# Mutating an antibody Fv against a Micrococcales abortive infection protein-like domain

The target was an abortive infection protein-like C-terminal domain-containing protein from Micrococcales, possibly just one domain of it.

Target sequence: MGNRCVGVLEALSAHVYDPAVHCPPGATVPPVDRTDIRIGAYIDQRLPGKSNEELRGLTKKASALSHKMKHSPKADRTTTGITADAVILLANILRRLEDG

Starting Fv: VH: QVQLKESGPGLVAPSQSLSITCTVSGLSLTTNGVNWVRQPPGKGLEWLGMIYYNGQTAYNSTLKSRLSISKDNSKSQIFLKMNSLQTIDDARYYCVRQGPTRTKFAYWGQGTLVTVSA VL: QAVVTQESALTTSPGETVTLTCRSSTGAVTTENSPNWVQEKPDHLFTGLIGATSNRYPGVPARFSGSLIGDKAALTITGAQTEDEAIYFCALWYNWEWVFGGGTKLTVL

Structure prediction before any mutation:
Amino acid sequence: MGNRCVGVLEALSAHVYDPAVHCPPGATVPPVDRTDIRIGAYIDQRLPGKSNEELRGLTKKASALSHKMKHSPKADRTTTGITADAVILLANILRRLEDG
Amino acid sequence: QVQLKESGPGLVAPSQSLSITCTVSGLSLTTNGVNWVRQPPGKGLEWLGMIYYNGQTAYNSTLKSRLSISKDNSKSQIFLKMNSLQTIDDARYYCVRQGPTRTKFAYWGQGTLVTVSA
Amino acid sequence: QAVVTQESALTTSPGETVTLTCRSSTGAVTTENSPNWVQEKPDHLFTGLIGATSNRYPGVPARFSGSLIGDKAALTITGAQTEDEAIYFCALWYNWEWVFGGGTKLTVL
């Protein structure tokens, strides 16, 4: 689960993140393994403002939960299943924002 | 659908300033950036600069001292100002809006021709 | 000052596969250069085709694809059509500046 989630997260990040769009002038382009920062920057760009606070937060926490599973080698079956669902939710949210 | 239209002066005297307005319809300026690009007669494309979704700007370093890009999100307008025009600045000027997150030069206006008369 | 170089002209025939390339003077082109491809048709009709190396715009025909081949960005037209006769520009990002190539005139005979 953890290794598959890392690969999916890196693929999702590579699909939506573009430094020419999401890295402001003067900032440092985040490393490719910092998918949390890259996906977060995409979400900040696509879902700005207070009216999107809940959706932005949901998406960022789905990404964070997936990252946490990478560092939890003995997660139980329930937590592992919920994390897989969170990765799927993240992927679906990112896909919907891409076309909007 | 996304549409862009440039409105400029057509003719500019040497050493004067150019002001062009780009009006965007179909999408908000708060989520996507806009580029300015020009094409001198018979030549290729030259990127001038852009304004990001969040209002930050970036400029072609060779022209930066003469350029200013700004926007008014509520009017869906982006503004290009260029100072000290010379005949080498003859070109068709375009505003070019970002498309979905993976593309930078997606939607182009028709362009406005600017001639610097000697 | 980065220079972006494209073939000045290419000729192909309907149904053939043709590949246009985009080279950077600073070294190998990578995804961090965010290669974009733009088509120019008469009279001054510009449309975006590809961004971020390989991402096709909504409405762009599937015969257009973008990739990295060796140290260059590439635009491949699989099964070229007569309406694909146009000038094709690539653009590369260099830390807050975009540089366009000189454009490739594609003739389809």

Heavy- and light-chain residues carry the prefixes H: and L:, and target residues have none, so H15 is a target histidine. Numbering is sequential along each chain. All structures and effects on binding described here were computed, not measured.

The site centred on target residues A14 to P25, a stretch of helix and loop with the nonpolar run P19, A20 and V21 in its middle. R38, Y42, Q45, R46, P48 and E98 flanked it. Each step was compared with the parent sequence, the best design up to that point.

## Step 1: H:N32K and H:Y52Q

Relative to the parent sequence, H:N32K with H:Y52Q was predicted to disfavor complex formation. H:N32 in CDR-H1 had grazed Q45 and R46, while H:Y52 in CDR-H2 had rested on V21 and P25. The variant could not be placed reliably. Losing the ring or putting a positive charge near R46 could each have hurt.

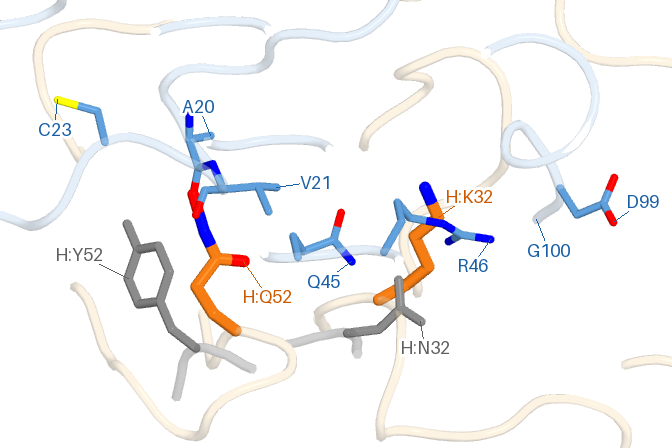
H:Y52Q and H:N32K with A20, V21, C23, Q45, R46, D99 and G100; old side chains are gray, new ones orange and target residues blue. Here and below, any dashes link polar atoms that lie close in one sampled model; the text counts only contacts that most of the models share.

## Step 2: H:T31Y and L:W93F

Taken together, H:T31Y and L:W93F appeared to disfavor binding in the model. H:T31 had made a backbone hydrogen bond to Q45 and touched P48, and L:W93 in CDR-L3 had covered P19 and A20. No dependable pose emerged, leaving open whether the added bulk or the smaller ring was responsible.

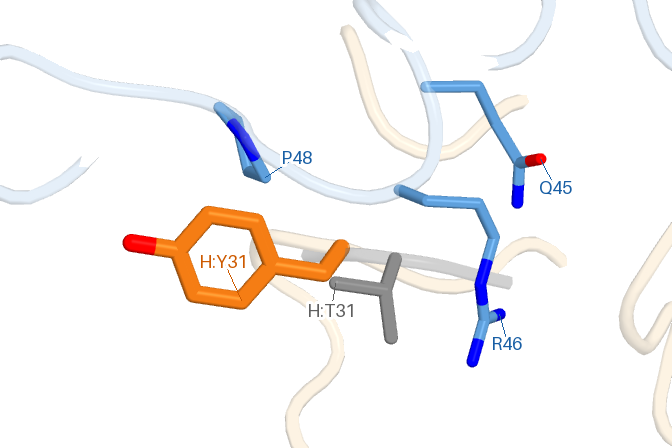
H:T31Y with Q45, R46 and P48, the variant overlaid on the earlier design's pose.

## Step 3: H:T31S and L:E32D

The pair H:T31S and L:E32D weakened predicted affinity. Serine removed a methyl group from the residue beside P48. Aspartate kept the charge of L:E32 in CDR-L1 but shortened the side chain that had formed a salt bridge with R38. The new contacts were too uncertain to interpret.

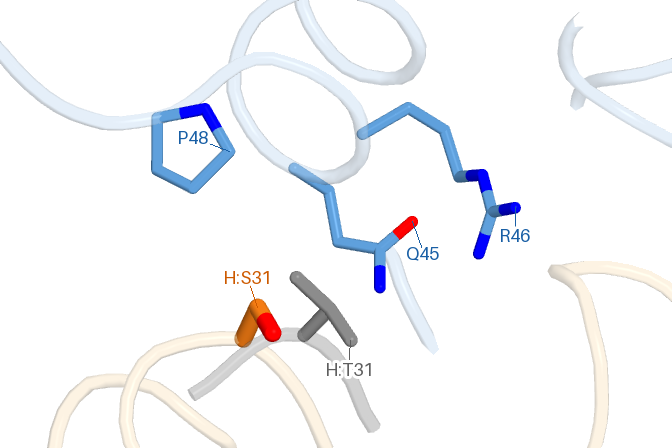
H:T31S with Q45, R46 and P48.

## Step 4: H:Q56N and L:E32D

Placed in the parent sequence, H:Q56N and L:E32D seemed unfavorable to modelled binding. Both shortened a contacting side chain by one carbon, H:Q56 in CDR-H2 at P25 and L:E32 at R38. The binding geometry was unresolved. Reach may have mattered, although L:E32D was never tested alone.

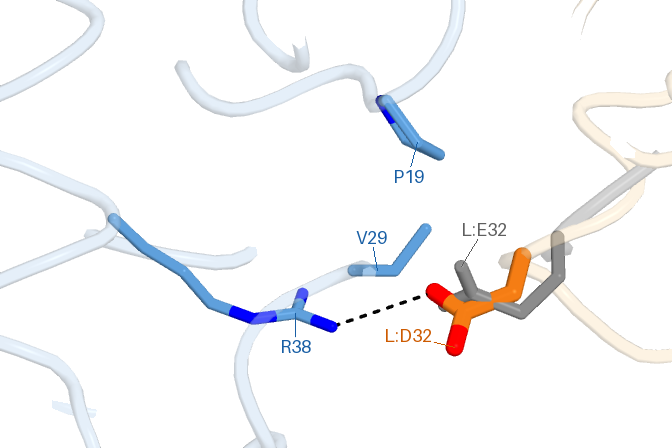
L:E32D with P19, V29 and R38.

## Step 5: H:N32F

Following H:N32F, the complex showed essentially unchanged predicted binding. Phenylalanine lay against R46, which asparagine had only brushed. Aromatic rings often pair well with arginine, but this contact brought no clear benefit and was not kept.

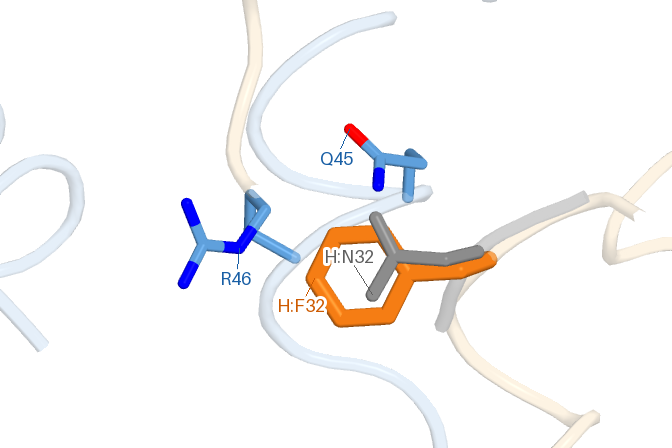
H:N32F with Q45 and R46.

## Step 6: H:Q56I

Compared with the parent sequence, H:Q56I seemed to disfavor the computed complex. Glutamine had leaned on P25, and the isoleucine variant had no trustworthy pose. A long, flexible polar side chain may suit this spot better than a short or branched one.

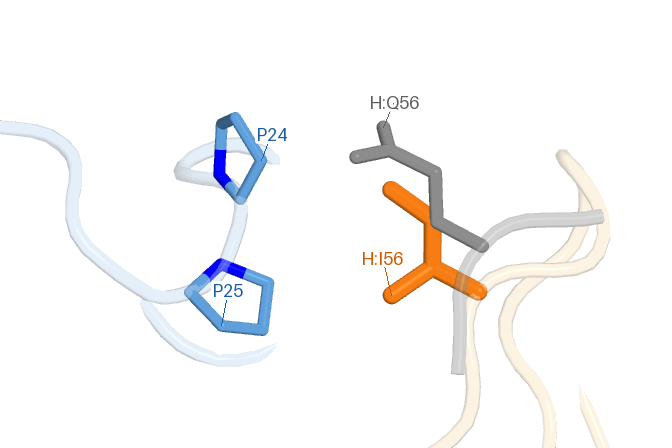
H:Q56I with P24 and P25.

## Step 7: H:T101Y and L:W96M

As a pair, H:T101Y and L:W96M were predicted to disfavor binding. H:T101 in CDR-H3 had touched Y42, and L:W96 in CDR-L3 had spanned C23, P24 and P25. The variant's placement was uncertain. Methionine lacks the flat face that stacks well on prolines, but tyrosine might equally have crowded Y42.

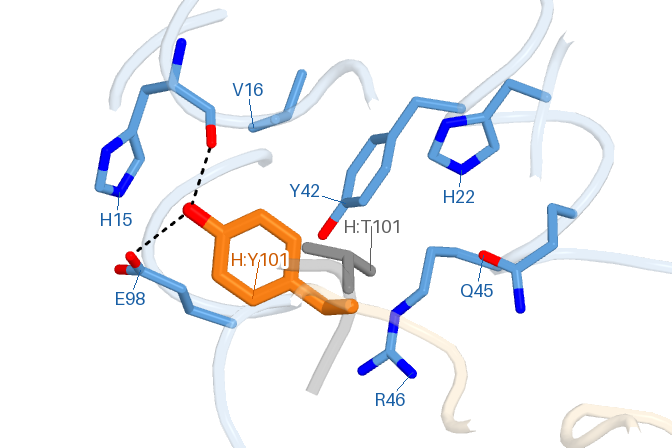
H:T101Y with H15, V16, H22, Y42, Q45, R46 and E98.

## Step 8: H:T31I and H:R102S

H:T31I with H:R102S left predicted affinity about as it was. Isoleucine kept the backbone bond to Q45 and the contact with P48, and also reached R46. In CDR-H3, serine gave up arginine's hydrogen bond and packing with H15 and its salt bridge to E98, only skimming H15 and D18. Meanwhile, L:N55 gained a hydrogen bond to the H15 backbone. Gains and losses may have cancelled, and neither mutation was retained.

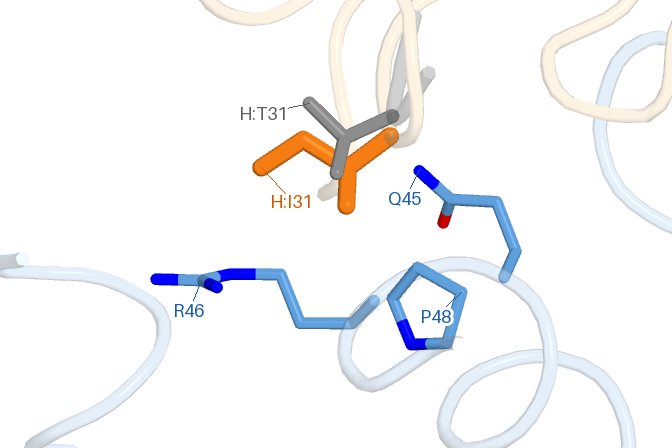
H:T31I with Q45, R46 and P48.

## Step 9: H:Y52K

Introduced into the parent sequence, H:Y52K was computed to be unfavorable to binding. It replaced the ring against V21 and P25 with a flexible, charged chain, and no reliable pose was found. This single mutation suggested, in line with step 1, that the nonpolar patch preferred an aromatic partner.

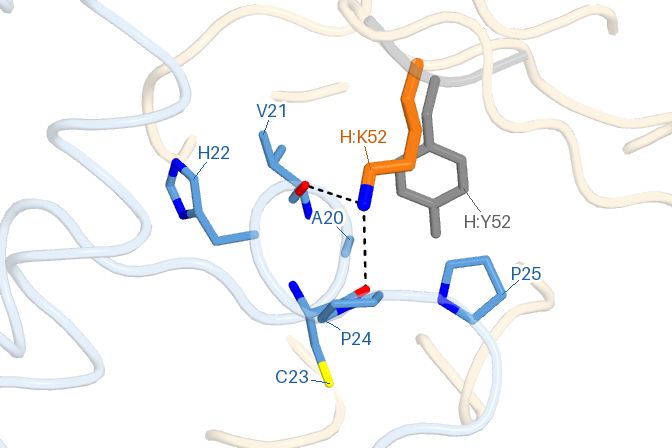
H:Y52K with target residues A20 through P25.

## Step 10: H:Y52W and H:T101S

After H:Y52W and H:T101S, the complex showed improved predicted binding. Tryptophan kept tyrosine's contacts with V21 and P25, extended to P24, and hydrogen-bonded to the backbone of A20 and V21. Serine made only glancing contact with D18, V21 and Y42, where threonine had sat against Y42. H:Q56 also gained a hydrogen bond to the P25 backbone.

An indole offers both a broad face and a hydrogen-bond donor, which plausibly suited this surface, although the two mutations were not separated. Both entered the parent sequence.

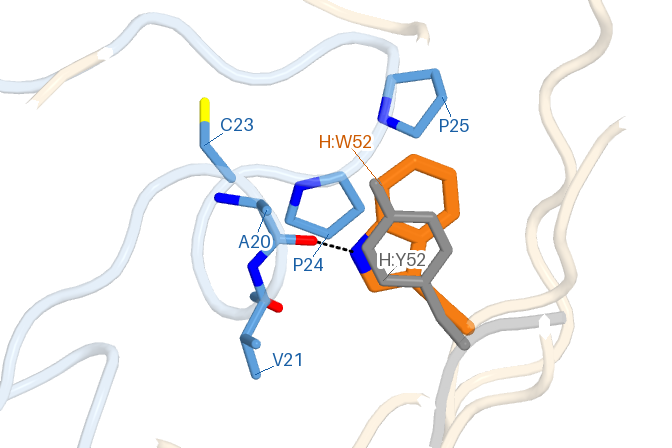
H:Y52W with A20, V21, C23, P24 and P25.

## Step 11: H:Y53F and H:G99I

Against the new parent sequence, H:Y53F with H:G99I was predicted to strongly disfavor complex formation. H:Y53 in CDR-H2 had rested on Q45, and H:G99 in CDR-H3 had scarcely met V21. The pose became unreliable. A branched side chain in place of glycine could have crowded V21 or distorted the loop, but the lost tyrosine hydroxyl could not be ruled out.

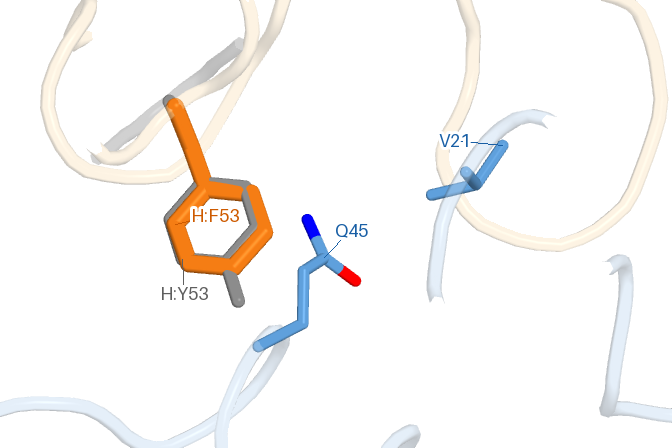
H:Y53F with V21 and Q45.

## Step 12: H:Q98Y and H:T103H

Together, H:Q98Y and H:T103H appeared to disfavor modelled binding by a wide margin. Both lay in CDR-H3, where H:Q98 had hydrogen-bonded to the A20 backbone and touched V21, and H:T103 had no stable target contact. The variant could not be positioned with confidence. The loop may have lacked room for the added rings.

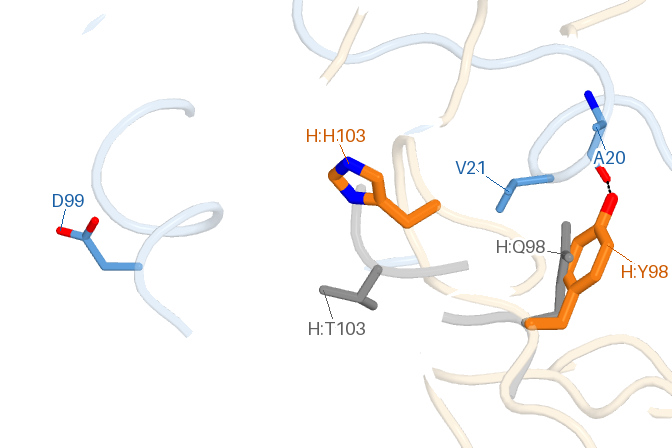
H:Q98Y and H:T103H with A20, V21 and D99.

## Step 13: L:W98F

L:W98F left expected affinity roughly unchanged. Phenylalanine covered A20 from CDR-L3 as tryptophan had, while H:K104 gained contact with A20 and L:W96 with V29. The smaller ring apparently sufficed against alanine, but the parent sequence kept tryptophan.

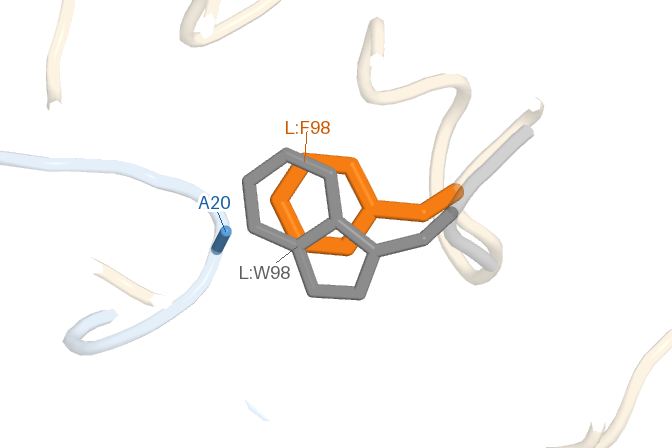
L:W98F with A20.

## Step 14: H:K104P

In the parent sequence, H:K104P was predicted to be highly favorable to binding. This CDR-H3 lysine had touched D18 and V21 and formed a salt bridge with D18. Proline retained only the V21 contact, and H:W52 and H:Q98 lost their hydrogen bonds to the A20 backbone. However, H:P100 now met Q45, and H:R102 hydrogen-bonded to the A14 backbone and lay against V16.

Proline restricts the backbone, so it may have held CDR-H3 in a shape that seated its neighbours better, outweighing the lost salt bridge. The mutation was carried forward.

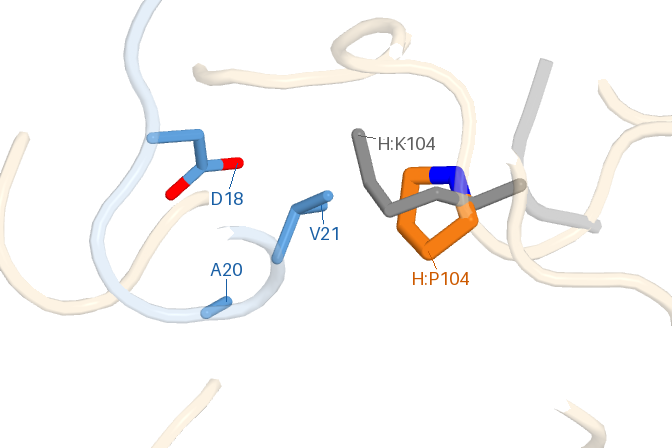
H:K104P with D18, A20 and V21.

## Step 15: H:Q98H

Following H:Q98H, the complex showed impaired predicted binding. Histidine still touched V21 but lost glutamine's hydrogen bond to that residue's backbone. H:W52 exchanged its own bond there for packing on V21 and C23, and H:P100 lost its backbone bond to H22 and its contact with Q45. Glutamine's flexible amide probably supported a network that a ring could not.

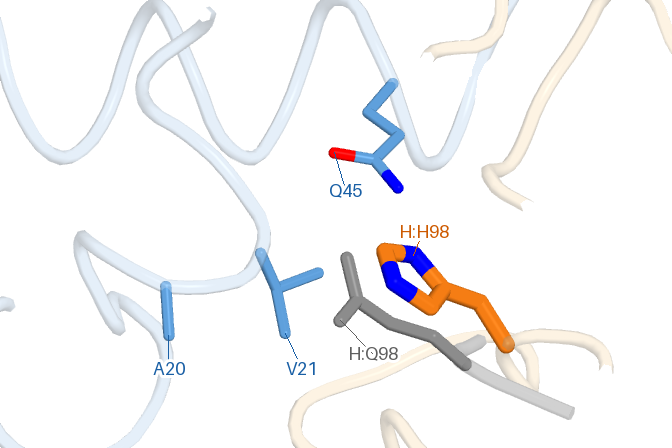
H:Q98H with A20, V21 and Q45.

## Step 16: H:Q98P and H:P104D

Relative to the parent sequence, H:Q98P with H:P104D seemed to disfavor the modelled complex. H:P98 touched V21 but could not donate glutamine's hydrogen bond. Aspartate replaced proline's contact with V21 and brought a negative charge close to D18, which was probably repulsive.

H:W52 shifted its hydrogen bond from the V21 backbone to that of A20 and packed against both residues. H:Y53 lost Q45, and H:P100 lost its bond to H22. Either mutation could have contributed.

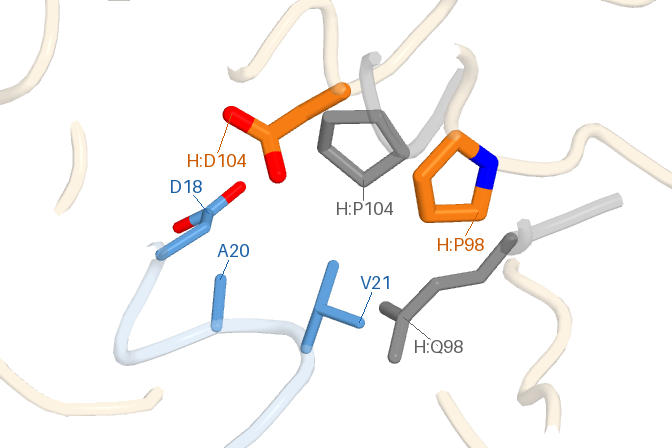
H:P104D and H:Q98P with D18, A20 and V21.

## Step 17: H:Y53L and L:A52G

Taken together, H:Y53L and L:A52G appeared about neutral for predicted binding. Leucine rested on Q45 as tyrosine had, and glycine in CDR-L2 grazed D18 as alanine had. H:W52 gained contact with C23, H:A58 reached P25, and H:Q98 bonded to the A20 backbone, while H:P100 lost Q45 and H:R102 lost Y17. Tyrosine thus seemed dispensable at H:53, but neither mutation was adopted.

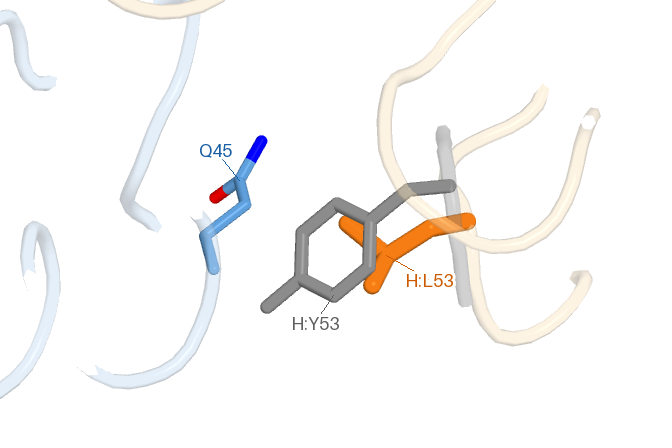
H:Y53L with Q45.

## The resulting design

The best design came from step 14 and carried H:Y52W, H:T101S and H:K104P. Its predicted binding was far better than that of the starting Fv, although its interface was modelled with only moderate confidence.

Final sequence: VH: QVQLKESGPGLVAPSQSLSITCTVSGLSLTTNGVNWVRQPPGKGLEWLGMIWYNGQTAYNSTLKSRLSISKDNSKSQIFLKMNSLQTIDDARYYCVRQGPSRTPFAYWGQGTLVTVSA VL: QAVVTQESALTTSPGETVTLTCRSSTGAVTTENSPNWVQEKPDHLFTGLIGATSNRYPGVPARFSGSLIGDKAALTITGAQTEDEAIYFCALWYNWEWVFGGGTKLTVL

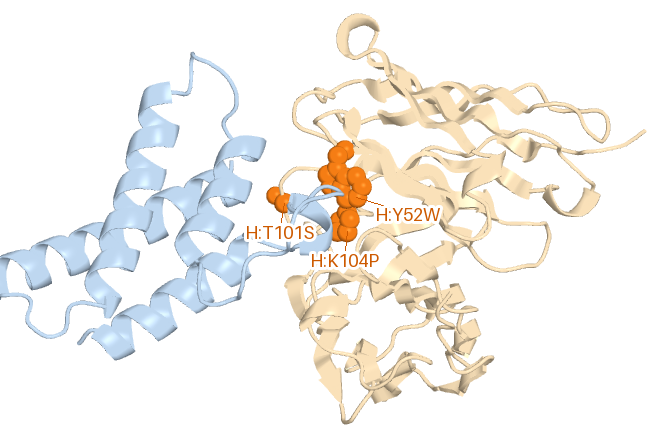
The whole final complex, with the target pale blue, the binder pale orange and side chains that differ from the start as orange spheres.

## What the target wanted from a binder

The predictions favored aromatic cover over P19 to P25, combined with hydrogen bonds to the target backbone. H:W52 and L:W96 provided both, each lying against P24 and P25. L:W93 covered P19 and A20, and either tryptophan or phenylalanine served at L:98.

In CDR-H3, they favored glutamine at H:98, bonding to the V21 backbone, and proline at H:104, the largest single predicted gain. H:P100 met H22, Q45 and R46, and the small H:S101 hydrogen-bonded to E98. H:R102 lay along A14 to D18, though serine had been tolerated there alongside H:T31I. At the edges, L:S34 bonded to D18, H:T31 and H:Y53 met Q45, and H:Q56 touched P24.

The predictions argued against lysine at H:52, isoleucine at H:56 and replacing H:Q98. With less certainty, because these mutations came in pairs, they also discouraged an acid at H:104 near D18, extra bulk in CDR-H3, shortening L:E32 and shrinking L:W93 or L:W96.